# Fitting a minibinder to a DUF4936 protein

A lone tyrosine, the site's only aromatic residue, closes an alanine-rich helix in the target, a DUF4936 family protein from Roseateles.

Target sequence: MNTAGLLPELYVYYRVDAAQAEAALRAFDQAGLGFNGPRLLRREHESPGQQTWMEIHCGAQAQESEAKLAALLAPYISGARHIERFLPLRPAHSPQVKAP

Starting binder: MKLKDYLKEKGPNSPLKLFDKETKIKYYVSYAEDEETGEPYINAALQNDKGEQLKDKNGNPIILSIKGDVEEMTEEEIIEEYRKKLKLQ

Folding the sequences together gives this model.
Amino acid sequence: MNTAGLLPELYVYYRVDAAQAEAALRAFDQAGLGFNGPRLLRREHESPGQQTWMEIHCGAQAQESEAKLAALLAPYISGARHIERFLPLRPAHSPQVKAP
Amino acid sequence: MKLKDYLKEKGPNSPLKLFDKETKIKYYVSYAEDEETGEPYINAALQNDKGEQLKDKNGNPIILSIKGDVEEMTEEEIIEEYRKKLKLQ
Repeated sequence: MNTAGLLPELYVYYRVDAAQAEAALRAFDQAGLGFNGPRLLRREHESPGQQTWMEIHCGAQAQESEAKLAALLAPYISGARHIERFLPLRPAHSPQVKAP
Repeated sequence: MKLKDYLKEKGPNSPLKLFDKETKIKYYVSYAEDEETGEPYINAALQNDKGEQLKDKNGNPIILSIKGDVEEMTEEEIIEEYRKKLKLQ
């Protein structure tokens, strides 16, 4: 399979004060990364007052988009950004099963 | 304190928060390395003292970068360099 060119993916997580979460979302949107930007997720269950966010950056722009968000989101995070790099073992796209 | 001392104590992924008393600008400074060259640099997002993101004339958030011997810079040197770059906006 021709997946030798698959790029590292960055999984980034940190804490955001719940009172600042709306402002942090606005800052994320202002980065202008659009639908091709990283996925942004929040931990489903956690104590009130703090949210744990996860960014998943894929593709050739992953490191650049991560660096931009690191600066823009810094006002709203508590502590450090935790960054883990992964190499995909499979491409993101799967063959579709065609209807009969 | 030099940036390298901060990075050693807090790690490269902990934003450095600086305040410029002259301009009342808050600098949220993040360390990064150029993917191709490995050259270190620091990006800063800027807020006024009301917590509002500073934006350029096109409405985009202002992000300023300093490259070079950034690890040897003190906090005052970092603020001074960002102040110079902001004036060029």

The 89-residue binder lays strands against this helix, with loops reaching to either side. All structures and outcomes here are computed predictions, not measurements. Each candidate edits the incumbent, the best binder so far, and is compared with it.

## Methionine in place of Ser14, phenylalanine in place of Glu35

What do these two loop edits do?

Predicted affinity increases greatly, and both are kept. Glu35 lay against the target's Gln63; phenylalanine also reaches its Leu10 and Arg85, and adds a backbone hydrogen bond to Gln63. Ser14 grazed target Ala80, whereas methionine rests on Gly79. Added nonpolar packing probably outweighs contacts lost elsewhere, though neither edit is isolated.

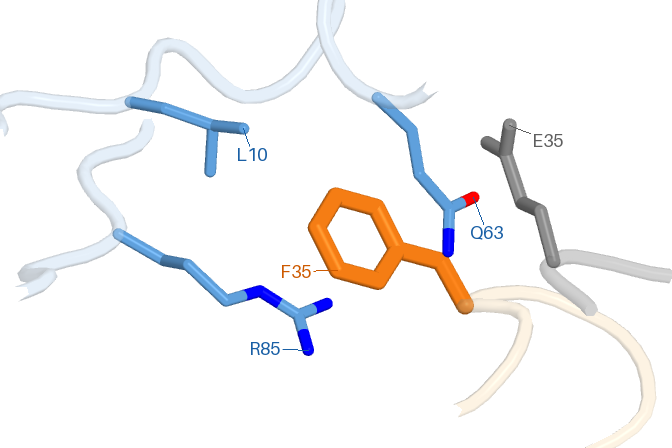
Phenylalanine (orange) in place of Glu35 (gray), with target Leu10, Gln63 and Arg85 (blue). Each close-up shows one of several predicted models, with close polar atoms joined by dashes; only those that persist from model to model count as bonds in the text.

## Histidine in place of Tyr28, serine in place of Asp34

How does the second strand take these edits?

The predicted loss is large. Histidine keeps tyrosine's contacts with target Ala74 and Pro75, and position 34 stays peripheral, but binder Gln47 loses its hydrogen bond to target Tyr76. A smaller, more polar ring may suit this patch poorly.

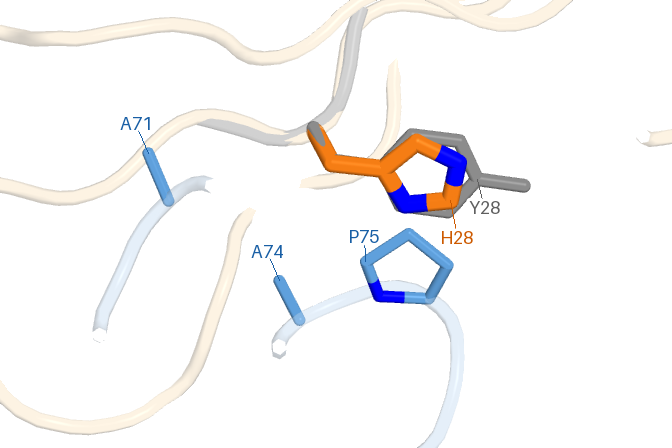
Histidine in place of Tyr28, with target Ala74 and Pro75.

## Phenylalanine in place of Tyr28, glycine in place of Gln47

What follows from trimming two strand residues?

The candidate scores far below the incumbent and cannot be placed reliably. Glycine removes the side chain that met target Pro75 and Tyr76, and may also loosen its strand.

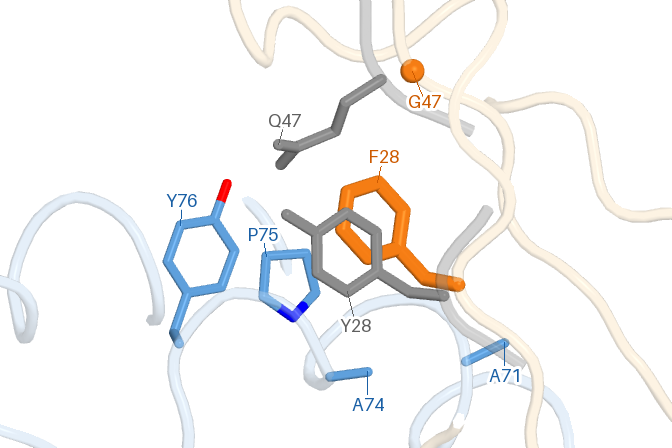
Phenylalanine in place of Tyr28 and glycine in place of Gln47, with target Pro75 and Tyr76.

## Tyrosine in place of Pro15, isoleucine in place of Gln53

How do these loop replacements fare?

Predicted affinity decreases. Tyrosine keeps proline's contacts with target Ala74 and Ile77 and adds Ala70 and Arg81, while isoleucine loses glutamine's faint touch on Leu72. Binder Gln47 again loses its hydrogen bond, so the added bulk may disturb the surrounding fit.

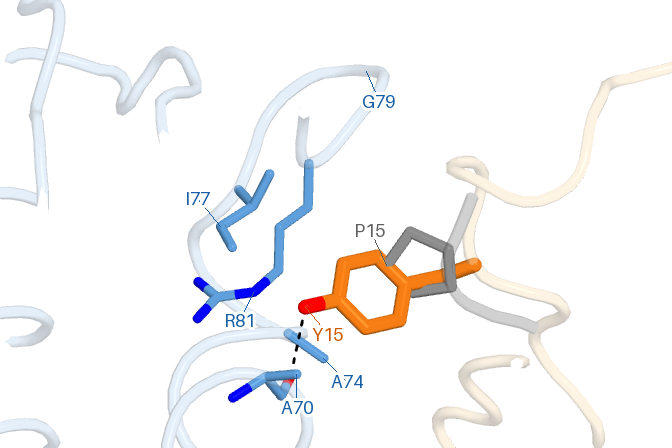
Tyrosine in place of Pro15, with target Ala70, Ala74, Ile77 and Arg81.

## Alanine in place of Pro15, valine in place of Ile63

What happens when two loop residues shrink?

A predicted gain makes this the incumbent. Alanine only brushes target Ala74, and valine keeps target Leu72 while releasing Lys68. Binder Asn43 gains a hydrogen bond to the backbone of target Ala67, perhaps because smaller side chains let the strands settle.

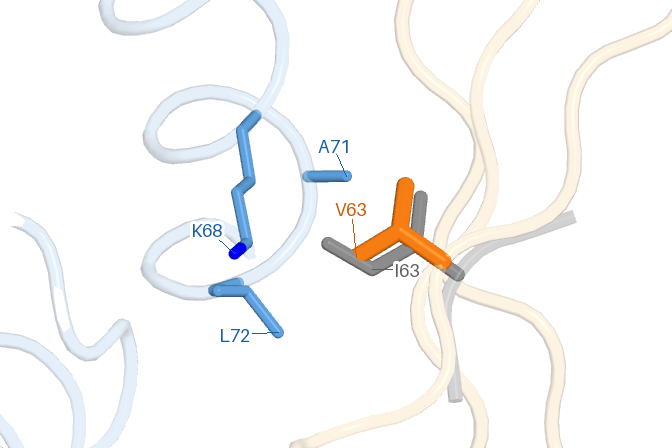
Valine in place of Ile63, with target Lys68, Ala71 and Leu72.

## Tyrosine in place of Gln53, arginine in place of Pro61

What happens when two loop residues grow?

The pair is predicted to be severely damaging, and no dependable arrangement emerges. Gln53 was marginal, but Pro61 sat against target Gln30 and Leu72, where a long, charged arginine may fit badly.

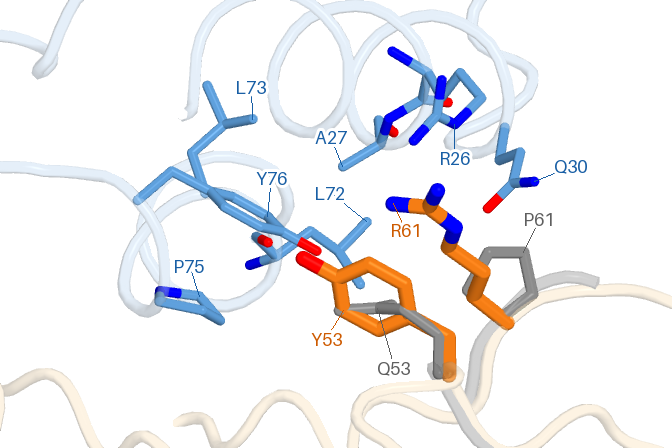
Arginine in place of Pro61 and tyrosine in place of Gln53, overlaid on the earlier pose, with target Gln30 and Leu72.

## Leucine in place of both Asn43 and Ala44

How does the third strand respond to two leucines?

Predicted affinity decreases sharply, leaving the binder's placement uncertain. Leucine's side chain cannot reproduce asparagine's hydrogen bond to target Ala67, and may crowd position 44, where alanine skimmed target Ala71.

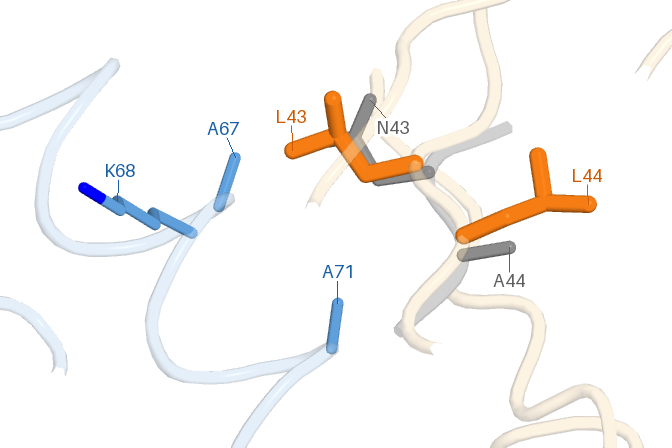
Leucine in place of Asn43 and Ala44, with target Ala67, Lys68 and Ala71.

## Asparagine in place of Asp34, phenylalanine in place of Tyr41

What comes of two conservative strand edits?

They are predicted to be advantageous, and both carry forward. Position 34 still grazes target Gln63, and the ring still covers target Ala67. Binder Glu33 regains a backbone hydrogen bond to Gln63. Shedding a charge and a hydroxyl may make burial easier.

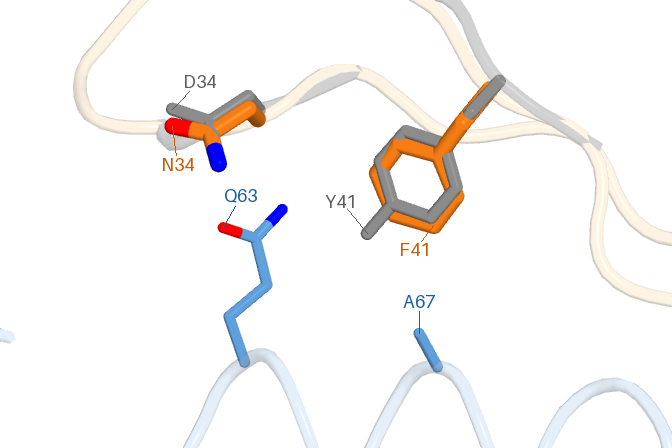
Phenylalanine in place of Tyr41 and asparagine in place of Asp34, with target Gln63 and Ala67.

## Phenylalanine in place of Ser30, histidine in place of Asn34

What do two rings on the second strand bring?

The candidate scores about level with the incumbent, which stays. Phenylalanine extends serine's contact with target Ala70 to Ala74 and Arg81, while histidine remains peripheral. Broader contact need not raise predicted affinity.

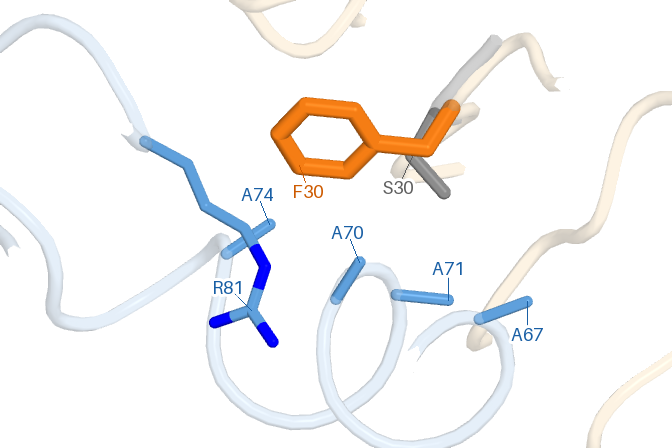
Phenylalanine in place of Ser30, with target Ala70, Ala74 and Arg81.

## Aspartate in place of Ser30, arginine in place of Lys55

How do these charged replacements compare?

They bring a large predicted loss, with no trustworthy complex. Loop residue Lys55 hardly reached target Gln30, whereas Ser30 lay against target Ala70. Since phenylalanine was accommodated there, buried charge seems a likelier cause than size.

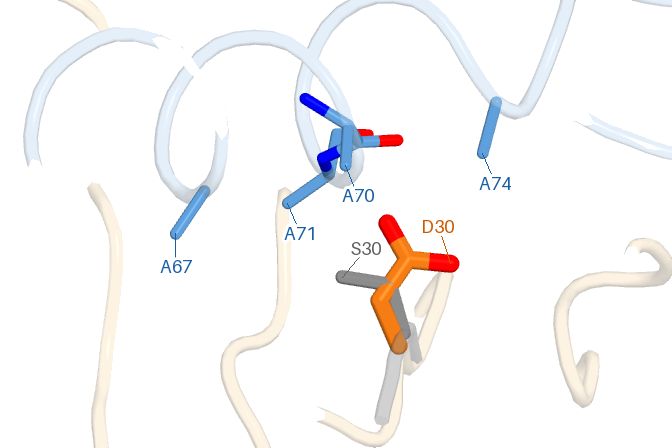
Aspartate in place of Ser30, overlaid on the earlier pose, with target Ala70 and Ala74.

## Leucine in place of Ala15, asparagine in place of Lys55

Where does this pair of loop edits land?

It scores far below the incumbent. Leucine presses on target Ala74, which alanine only brushed, and asparagine has no lasting target contact. Bulk at position 15 may be unwelcome, but the contacts leave the cause unclear.

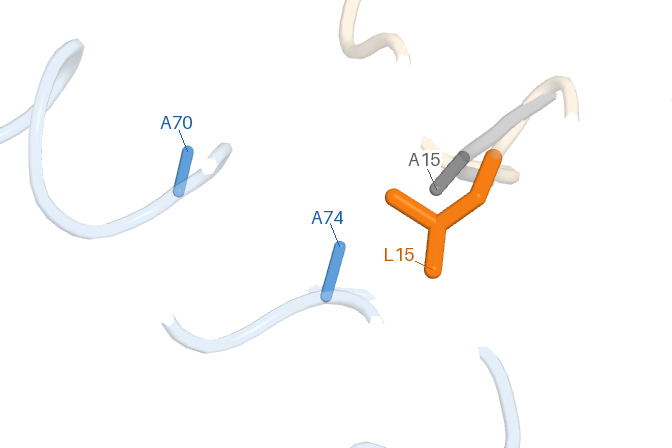
Leucine in place of Ala15, with target Ala70 and Ala74.

## Isoleucine in place of Met14, glutamine in place of Phe35

What results from editing these loop positions again?

The candidate is predicted to bind worse. Isoleucine retains target Ala80 but loses Gly79. Glutamine gains a hydrogen bond to target Arg85 yet gives up Leu10, suggesting that nonpolar coverage matters more here.

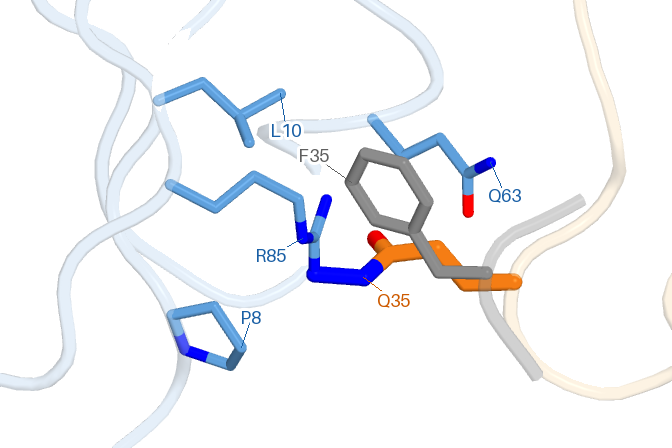
Glutamine in place of Phe35, with target Leu10, Gln63 and Arg85.

## Serine in place of Asn13, phenylalanine in place of Tyr28

What is the effect of these modest trims?

They are predicted to be tolerated, without displacing the incumbent. Serine keeps the loop's backbone hydrogen bond with target Arg81 and rests on Ala80. Phenylalanine preserves the packing on target Ala74 and Pro75, which suggests that glycine at binder position 47 caused the earlier loss.

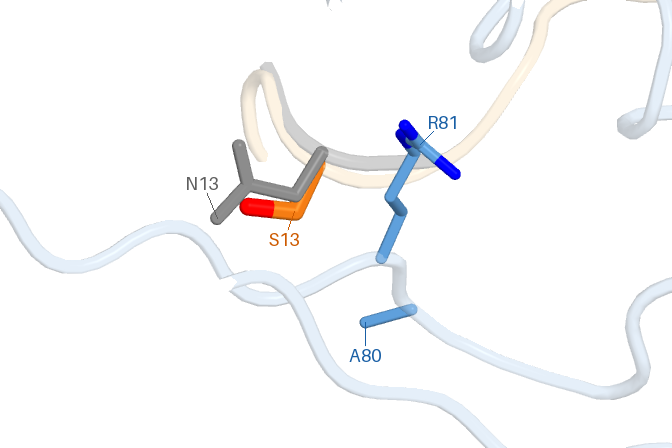
Serine in place of Asn13, with target Ala80 and Arg81.

## Histidine in place of Ala15, aspartate in place of Ala44

What if two alanines become polar?

Predicted affinity decreases steeply. Histidine makes fuller contact with target Ala74, while aspartate, like alanine, scarcely meets Ala71. Loop crowding or an awkward charge on the strand could be responsible.

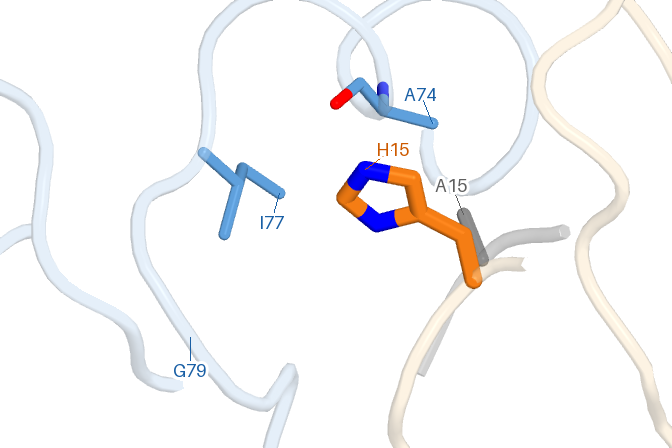
Histidine in place of Ala15, with target Ala74, Ile77 and Gly79.

## Serine in place of Asn13, arginine in place of Gln47

How does the same serine fare with a different partner?

A large predicted loss follows. Serine repeats its tolerated contacts, which implicates arginine, although it still meets target Pro75 and hydrogen-bonds to Tyr76. The contacts do not explain this; charge or length might.

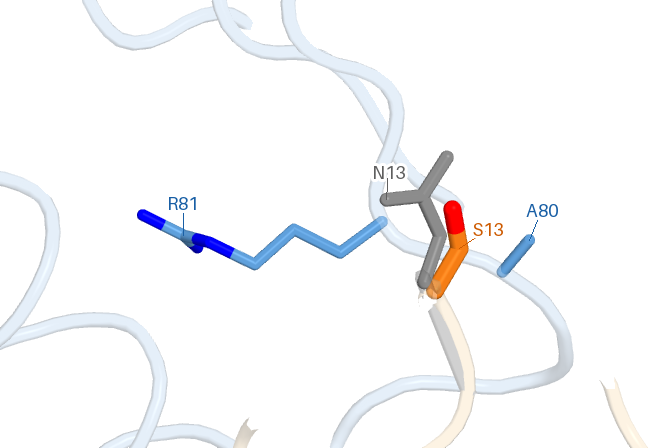
Serine in place of Asn13, with target Ala80 and Arg81.

## Tryptophan in place of Tyr28, methionine in place of Ala45

What do larger strand residues do against the helix?

The candidate is predicted to bind far worse. Tryptophan keeps tyrosine's partners. Methionine extends beyond target Ala71 and Leu72 to Pro75, which binder Gln47 no longer covers, suggesting crowding.

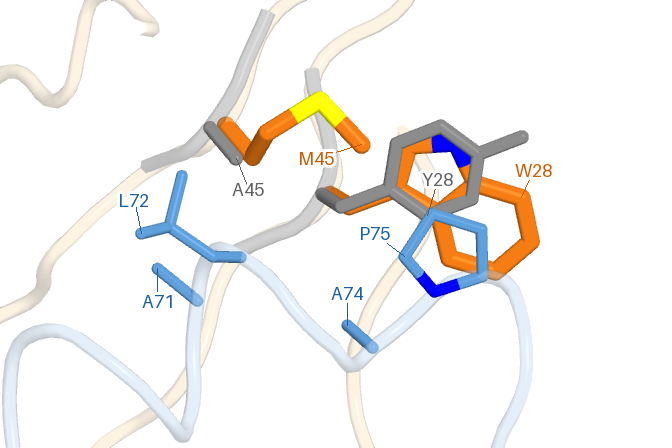
Tryptophan in place of Tyr28 and methionine in place of Ala45, with target Ala71, Leu72, Ala74 and Pro75.

## Serine in place of Asn34, tyrosine in place of Gln53

How do these edits at the rim compare?

Predicted affinity is essentially unchanged, and the incumbent stays. Serine remains marginal. Tyrosine lies against target Ala27 and Leu72 and hydrogen-bonds to the latter's backbone, while binder Gln47 loses target Pro75. This tolerance suggests that arginine at binder position 61 drove the earlier loss.

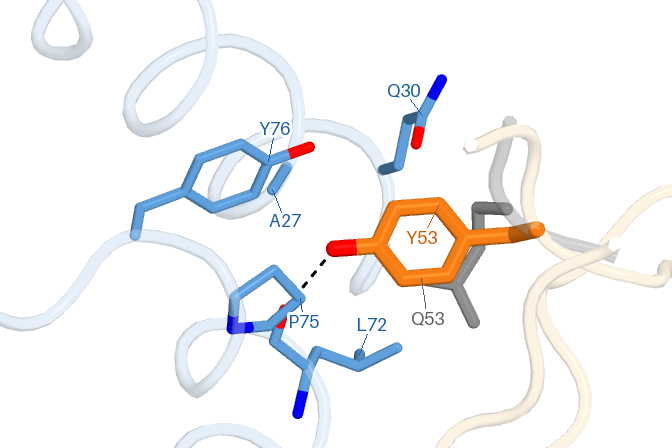
Tyrosine in place of Gln53, with target Ala27 and Leu72.

## What this target wants

The best design carries Met14, Ala15, Asn34, Phe35, Phe41 and Val63, and is predicted to bind far better than the start.

Final binder: MKLKDYLKEKGPNMALKLFDKETKIKYYVSYAENFETGEPFINAALQNDKGEQLKDKNGNPIVLSIKGDVEEMTEEEIIEEYRKKLKLQ

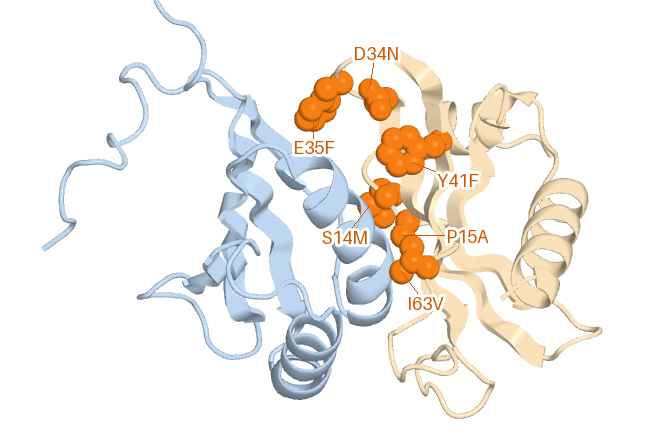
The final complex, with the target pale blue, the binder pale orange and changed side chains as orange spheres.

The predictions favor nonpolar coverage from the binder's loops: Phe35 against target Leu10, Gln63 and Arg85, and Met14 against target Gly79 and Ala80. Along the helix, they favor compact binder residues (Ala15, Ala44, Ala45, Pro61, Val63), tyrosine or phenylalanine at 28, and phenylalanine at 41. Binder Asn43 and Gln47 supply neutral hydrogen bonds to target Ala67 and Tyr76. Binder position 13 bonds through its backbone and, like 30, 34 and 53, allows some variation.

Because the edits come in pairs, individual preferences remain inferences. The predictions disfavor bulk at binder positions 15, 44 and 45, charge at 30, 44, 47 and 61, and removal of the amides at 43 and 47.